# Reshaping a nanobody against an Aha1-like domain

A tryptophan on one strand of the target offered a broad aromatic face to a binder, in a site shared with two methionines, several histidines and a leucine-serine-glycine loop. The target was the Activator of Hsp90 ATPase homologue 1/2-like C-terminal domain-containing protein from Micrococcales, and the binder was a nanobody. All structures and binding outcomes here were computed rather than measured.

Target sequence: MSENHVARATVRIPAPAETVWDTLVDPEATWMMGARVSSTYVVGVPITFHGEWEGKPFEDHGEILEVDRPRRLHYTHYSPLSGQPDTPENYHHLTFTFEEHDGSTEVTLEQDGNGSPEEAEHATANWEQVLAALRDAVAPDAEAGSPT

Starting nanobody, numbered sequentially: DVQLVESGGGLVNPGGSLRLSCAASGRTFSDYIFGWFRQAPGKEREFVVAIDRGGITLDAVSLEGRFTISRDNAKNTVYLQINSLRPEDTAVYYCASGSGEFGFMFPVPSGYLYWGQGTLVTVSS

A model of the two together, with the target as the first chain:
């Protein structure tokens, strides 16, 4: 049973929203915890997350639901390694929003489908790490340790 | 909310075997994936083996298949069978549970929400 506890993580990146977007969707980037993300980013097409751990491949997948560059990206995510059936109720919805202010961009990630408040908090902490990696990929020489 | 308690650690001779247990308390044992990690003195915590809800496992190749995870949903217990023990296997062994939401986090500590306090395995040298 999937309950609607939402994880929400935010980071500020000192770059225009278009630059942040282009870094996020770059097929050569591995800022998402080492996974390679592949999609053509057209509503209705697949998005895949793949890689290898000690010679053993993994591939998660989902579907692109909204693309409003550079403001909003919405897609779903399912992992076969979860051991859950590949049915809609076992997918998470992930929504990135990008709000630009004075040449900097606030990126917010929301993930639904967390089964408890503790799981949502855990997902939030993980996404904060991912968003920090995105910031470092966009602006590697920005003031470290000054998250604003 | 899940609480995990490891047991079965101790002193063993090289070449021996040991079975660790991880008792989970909480209502949704079957809804979680489980993993075993270990931490030797002065080293980072490292992945040993994990098991998904359906019994599919992933093990660290560097451990040469000597570590086997299993789960018994009826007893809310996860096991780690360690064979052909070597002095470099000396470590604190941790049981962990998580939701398994991303495949790439399966062998990574941050993919796991709940952690036991660990059980020490010492292999004499």
């Amino acid at each position: 049973m999937s309950e609607n506890h939402v994880a929400r993580a935010t980071v500020r990146i000192p770059a225009p929203a278009e630059t942040v977007w282009d870094t996020l969707v770059d097929p050569e980037a591995t800022w998402m915890m080492g996974a390679r993300v592949s999609s053509t980013y057209v509503v209705g097409v697949p998005i895949t997350f793949h890689g290898e751990w000690e010679g053993k491949p993994f591939e998660d997948h989902g579907e692109i639901l909204e693309v409003d560059r550079p403001r909003r990206l919405h897609y779903t995510h399912y992992s076969p390694l979860s051991g859950q059936p590949d049915t809609p109720e076992n997918y998470h919805h992930l929504t990135f929003t990008f709000e630009e202010h004075d040449g900097s961009t606030e990126v917010t990630l929301e993930q639904d489908g967390n089964g408890s408040p503790e799981e949502a908090e855990h997902a939030t902490a993980n996404w904060e790490q991912v968003l920090a990696a995105l910031r470092d990929a966009v602006a590697p020489d920005a003031e470290a340790g000054s998250p604003t | 909310d899940v609480q995990l308690v490891e047991s079965g650690g101790g002193l063993v001779n090289p070449g021996g075997s040991l079975r660790l247990s991880c008792a989970a308390s909480g209502r949704t044992f079957s809804d979680y994936i489980f993993g075993w990690f270990r931490q030797a003195p002065g080293k980072e915590r490292e992945f040993v083996v994990a098991i998904d809800r359906g019994g599919i496992t992933l093990d660290a190749v560097s451990l040469e298949g000597r570590f086997t995870i299993s789960r018994d949903n009826a007893k809310n217990t996860v096991y780690l069978q360690i064979n052909s023990l070597r002095p470099e296997d000396t470590a604190v062994y941790y049981c962990a549970s998580g939701s398994g939401e991303f495949g790439f986090m399966f062998p990574v500590p941050s993919g796991y929400l709940y952690w036991g306090q660990g059980t020490l395995v010492t292999v004499s040298s």

The binder's third hypervariable loop, CDR3, supplied much of the starting interface, including P107 against that tryptophan, target W53. Each mutant was compared with the reference, the best design up to that point.

## G100P+Y112N

G100P+Y112N was predicted to make the nanobody bind far worse. In CDR3, G100 had grazed target S79 and S82, and Y112 had grazed target H122. The mutant could not be placed reliably. Such light contacts did not explain the loss, though either swap may have disturbed the loop's shape.

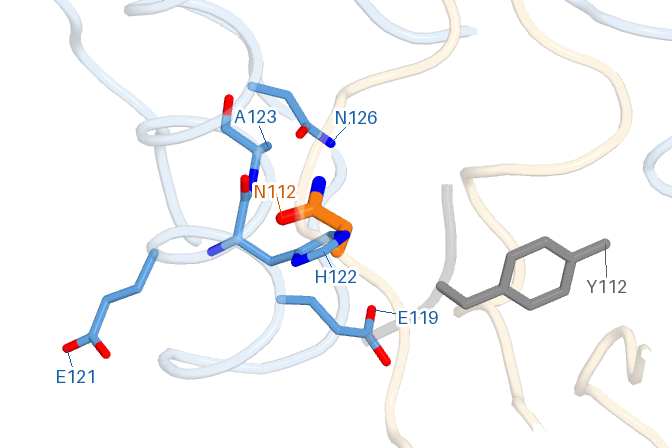
Y112N is laid onto the reference pose, with the old side chain gray, the new one orange, and target residues including H122 and N126 blue. Only one of the repeated predictions is pictured each time, with dashes for its possible hydrogen bonds; the text follows the consensus of the predictions, so the two can differ.

## F102N+F104D

Variant F102N+F104D had far lower predicted affinity than the reference. Binder F102 had rested against target H77, L94 and W127, and binder F104 against target M32, M33, A35 and F58. No dependable pose emerged. Trading both CDR3 rings for small polar groups, one charged, probably sacrificed too much hydrophobic packing.

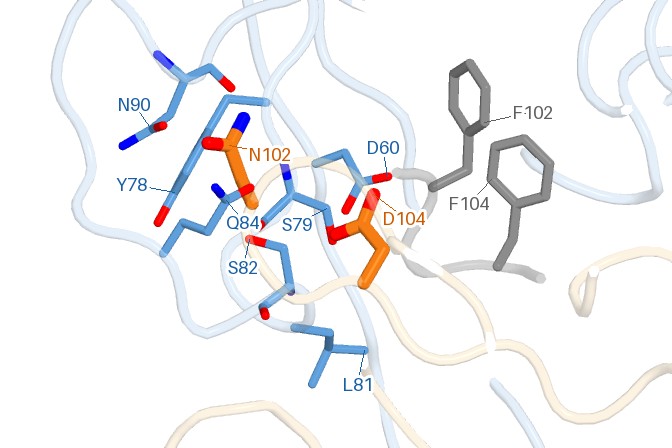
F102N+F104D is overlaid on the reference pose, with target D60, S79 and L81.

## E101D+Y112F

E101D+Y112F was strongly unfavorable for modeled binding. Binder E101 had lain against target H92 and hydrogen-bonded to target Q111, while binder Y112 only brushed target H122. Both swaps were conservative, shortening an acid and removing a hydroxyl, yet the mutant's placement became uncertain. Neither could be blamed alone.

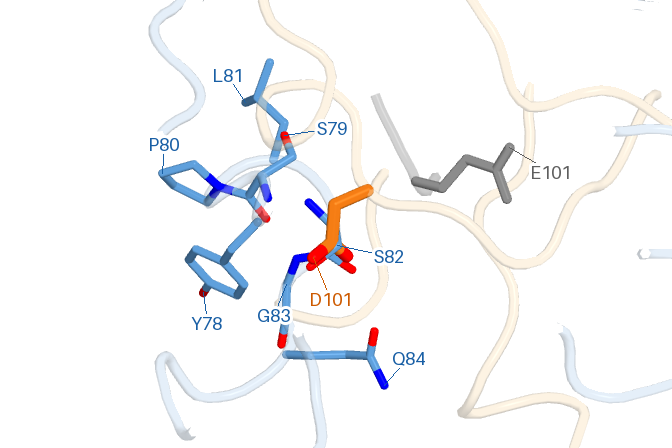
E101D is overlaid on the reference pose, with target Y78 through Q84.

## I33V+S110L

As a result of I33V+S110L, predicted affinity fell. In CDR1, V33 skimmed target L81 and S82 as isoleucine had. In CDR3, L110 kept the backbone hydrogen bonds to target H122 and N126 and added packing against Q129. Binder E101 switched its hydrogen bond from target Q111 to H92. These contacts offered no clear cause for the decline.

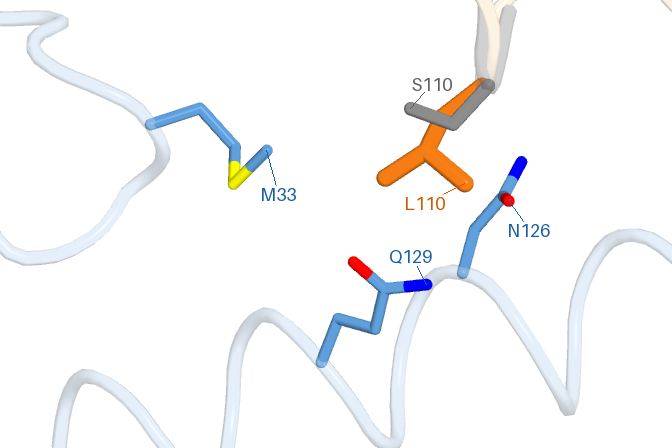
S110L is shown with target M33, N126 and Q129.

## Y112L+L113E

Y112L+L113E was expected to make the nanobody bind far worse. Binder L113 had packed against target E118, E119 and H122, with binder Y112 at the fringe of that histidine. The mutant had no trustworthy pose. A glutamate facing two target glutamates would plausibly be repelled, although losing the tyrosine may also have mattered.

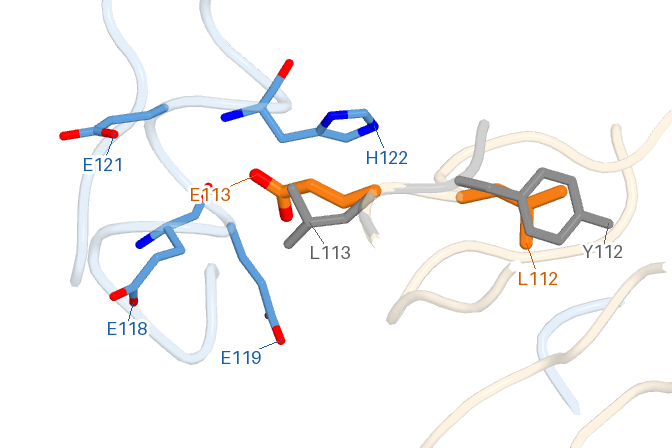
Y112L+L113E is overlaid on the reference pose, with target E118, E119 and H122.

## G103W+L113N

Variant G103W+L113N had much lower computed affinity. The backbone of binder G103 had hydrogen-bonded to target D60 and S79, a close approach that probably left little room for tryptophan. Asparagine also replaced the leucine that had leaned on target E118, E119 and H122. No reliable complex was available to check either explanation.

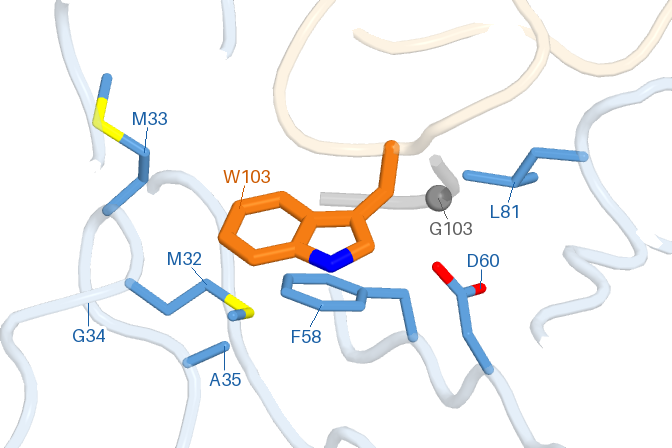
G103W is shown with target M33, F58, D60 and L81.

## E101R+F102G

E101R+F102G was unfavorable for predicted binding. Binder R101 lacked the glutamate's bond to target Q111 but hydrogen-bonded to target H77, H92 and G113. Binder G102 made only glancing contacts, where the ring had packed against target H77, L94 and W127. The new polar bonds apparently could not repay that loss.

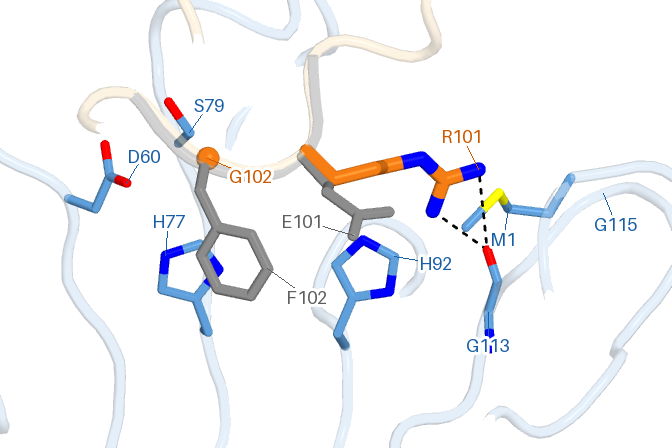
E101R+F102G is shown with target D60, H77, H92 and G113.

## M105F+V108M

With M105F+V108M, predicted affinity was gained, and this mutant became the reference. Binder F105 retained the methionine's contacts with target M33 and N126, while binder M108 reached target M33, where valine had made no lasting contact. Fuller hydrophobic cover of that methionine by CDR3 may have helped. Elsewhere, binder G100 gained a backbone hydrogen bond to target S82, and binder Y32 lost its bond to target E119.

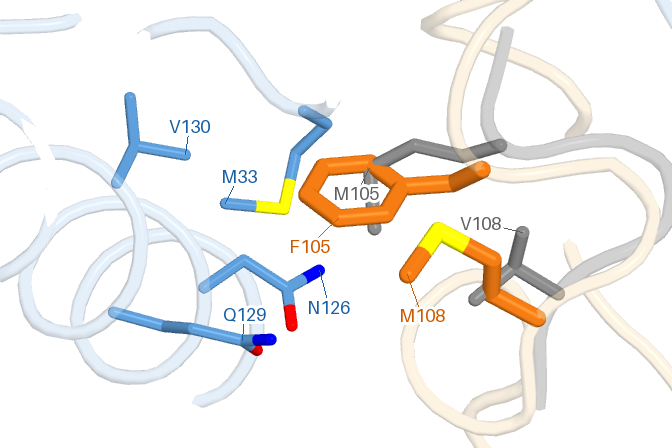
M105F+V108M is shown with target M33, N126, Q129 and V130.

## G100P+F106L

G100P+F106L made the nanobody bind far worse in the prediction. Binder L106 still touched target W53 and L81, as phenylalanine had, but binder P100 lost the glycine's backbone hydrogen bond to target S82. Proline lacks an amide hydrogen and restricts the backbone, so it may have distorted CDR3, though its effect was not isolated.

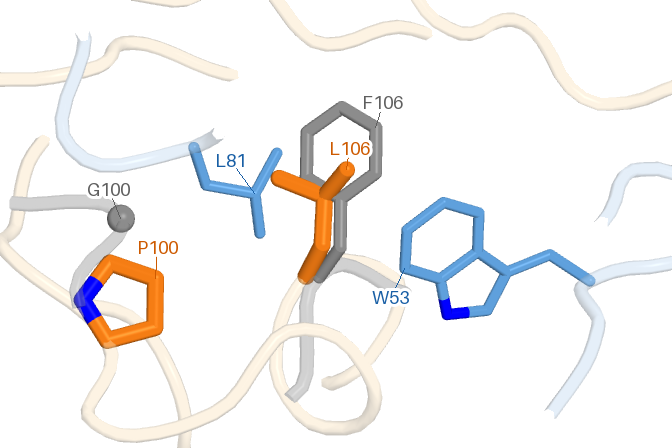
G100P+F106L is shown with target W53 and L81.

## S99Y+F106M

Variant S99Y+F106M had far lower modeled affinity. Binder S99 had brushed target S82, whereas the tyrosine leaned on target E119. Binder M106 kept target L81 but lost W53. Together with the preceding mutant, this suggested that position 106 preferred an aromatic ring, although each mutant carried a second swap.

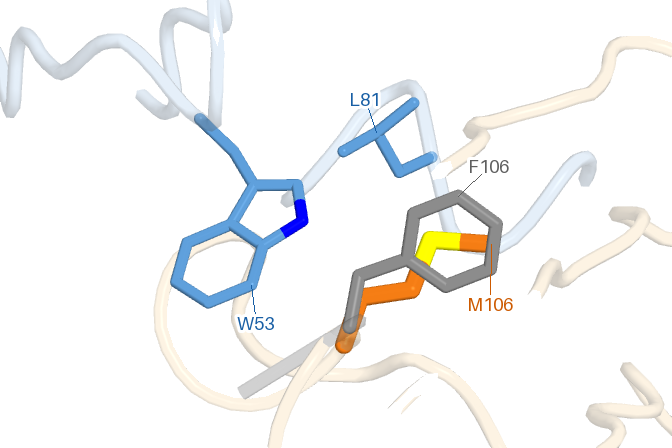
F106M is shown with target W53 and L81.

## D52N+P107Y

D52N+P107Y was favorable for predicted binding, and both swaps were carried forward. In CDR2, D52 had scarcely reached target L81, whereas N52 hydrogen-bonded to its backbone and packed along target L81, S82 and G83. An amide can donate a hydrogen bond that a carboxylate cannot. In CDR3, Y107 kept the proline's contact with target W53 and added F58, so either swap could have contributed.

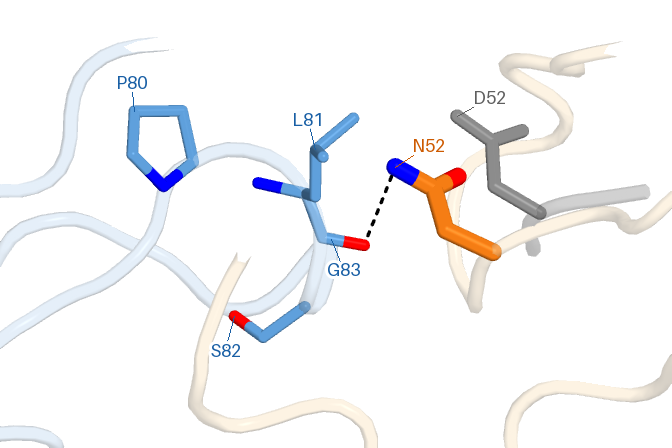
D52N is shown with target P80, L81, S82 and G83.

## Y112N

As a result of Y112N alone, predicted affinity dropped sharply. In this reference, binder Y112 hydrogen-bonded to target H122 through its backbone. Asparagine could in principle do the same, yet no convincing pose remained. The tyrosine may instead have supported CDR3's shape, consistent with the losses in every mutant that replaced it, even with phenylalanine.

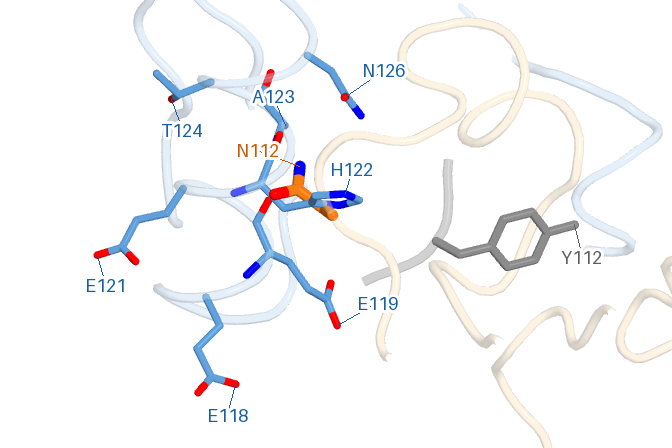
Y112N is overlaid on the reference pose, with target E119, H122 and N126.

## F104N

F104N was predicted to make the nanobody bind about as well as before, and it was not retained. Binder F104 had packed against target M32, M33 and F58. Asparagine kept the F58 contact and hydrogen-bonded to the backbone of target M33, perhaps offsetting the lost packing. This ring therefore seemed dispensable.

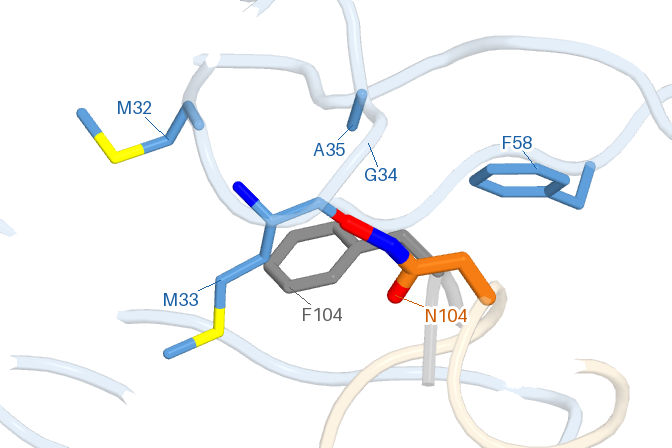
F104N is shown with target M32, M33 and F58.

## R53N+F105H

Variant R53N+F105H had far lower predicted affinity. In CDR2, R53 had hydrogen-bonded to target S82 and lain along G83 and Q84, all of which the shorter asparagine merely skimmed. In CDR3, H105 kept target M33 but lost N126. The binder's hold had probably loosened at both patches.

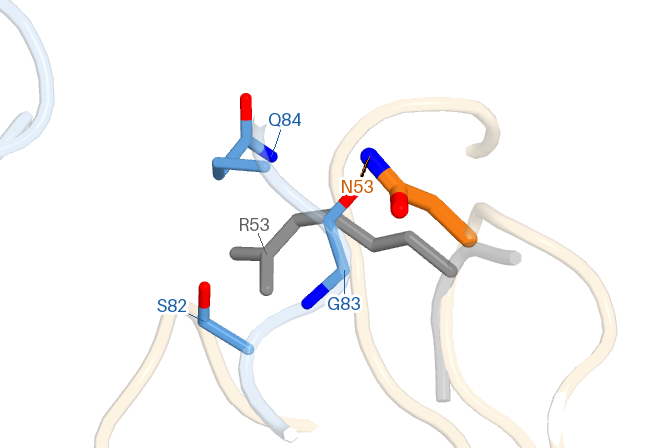
R53N is shown with target S82, G83 and Q84.

## N52L+D59Q

N52L+D59Q was unfavorable for computed binding. Binder L52 still touched target L81 but lost the hydrogen bond to its backbone. Binder Q59 gave up the aspartate's salt bridge and backbone hydrogen bond to target K56. Either loss of polar pairing in CDR2 could have explained the decline.

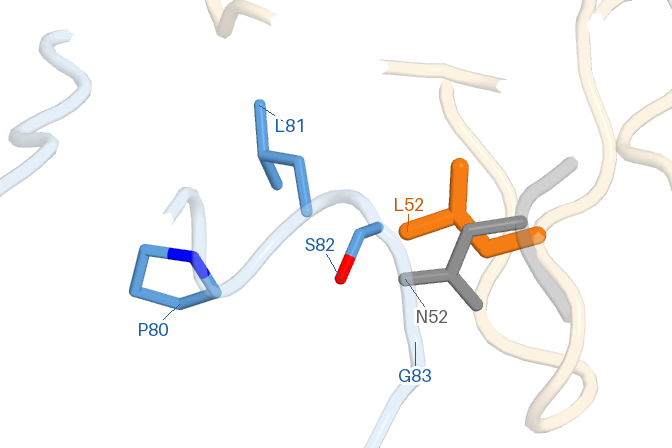
N52L is shown with target P80, L81, S82 and G83.

## L58Y

As a result of L58Y, predicted affinity rose, and the swap was kept. This CDR2 leucine had contacted target W53 and K56, whereas tyrosine settled against target L81. Its broad ring may have seated the binder better: binder I33, F102 and F105 gained contacts with target S82, H92 and V130, respectively, although binder V61 let go of target E54.

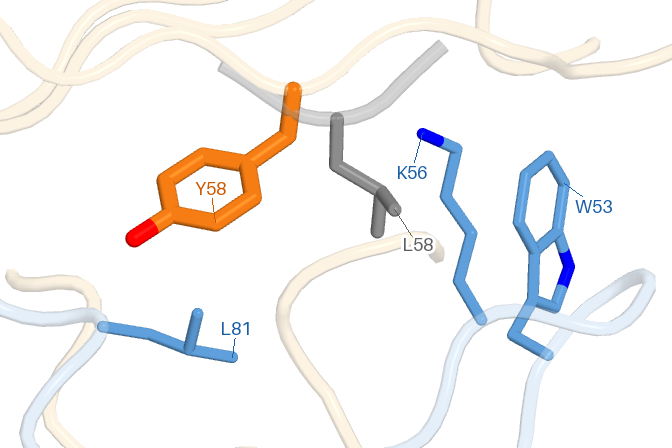
L58Y is shown with target W53, K56 and L81.

## D52N+L58Y+M105F+P107Y+V108M

The best design combined these swaps. It had a confidently modeled interface and was predicted to bind far better than the starting nanobody.

Final sequence: DVQLVESGGGLVNPGGSLRLSCAASGRTFSDYIFGWFRQAPGKEREFVVAINRGGITYDAVSLEGRFTISRDNAKNTVYLQINSLRPEDTAVYYCASGSGEFGFFFYMPSGYLYWGQGTLVTVSS

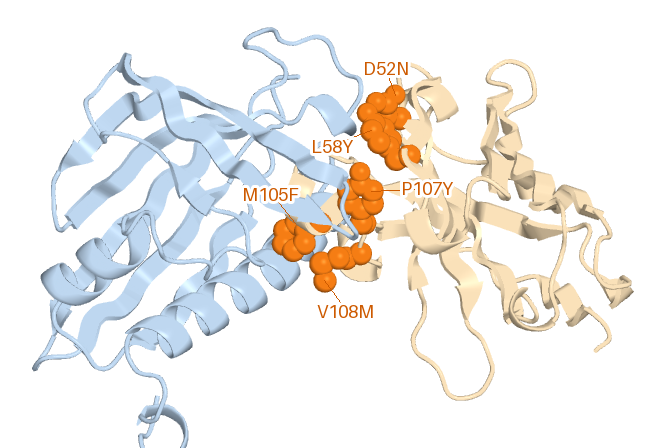
The final complex is shown with the target pale blue, the binder pale orange and the changed side chains as orange spheres.

## What the target wanted from a binder

The predictions favored a largely hydrophobic CDR3: binder F102 against target H77, L94 and W127, binder F105 and M108 over target M33, binder F106 on target L81, and binder Y107 on target W53. Binder position 104 accepted either phenylalanine or asparagine.

In CDR2, they favored an amide at 52, arginine at 53 and tyrosine at 58 around the target loop from L81 to Q84, with an acid at 59 facing target K56. Among the gains, only L58Y was tested alone.

They argued most directly against replacing binder Y112. Paired swaps also cautioned against proline at 100, bulk at 103, loss of the rings at 102 and 106, and polar or acidic replacements for L113 beside the target's glutamates.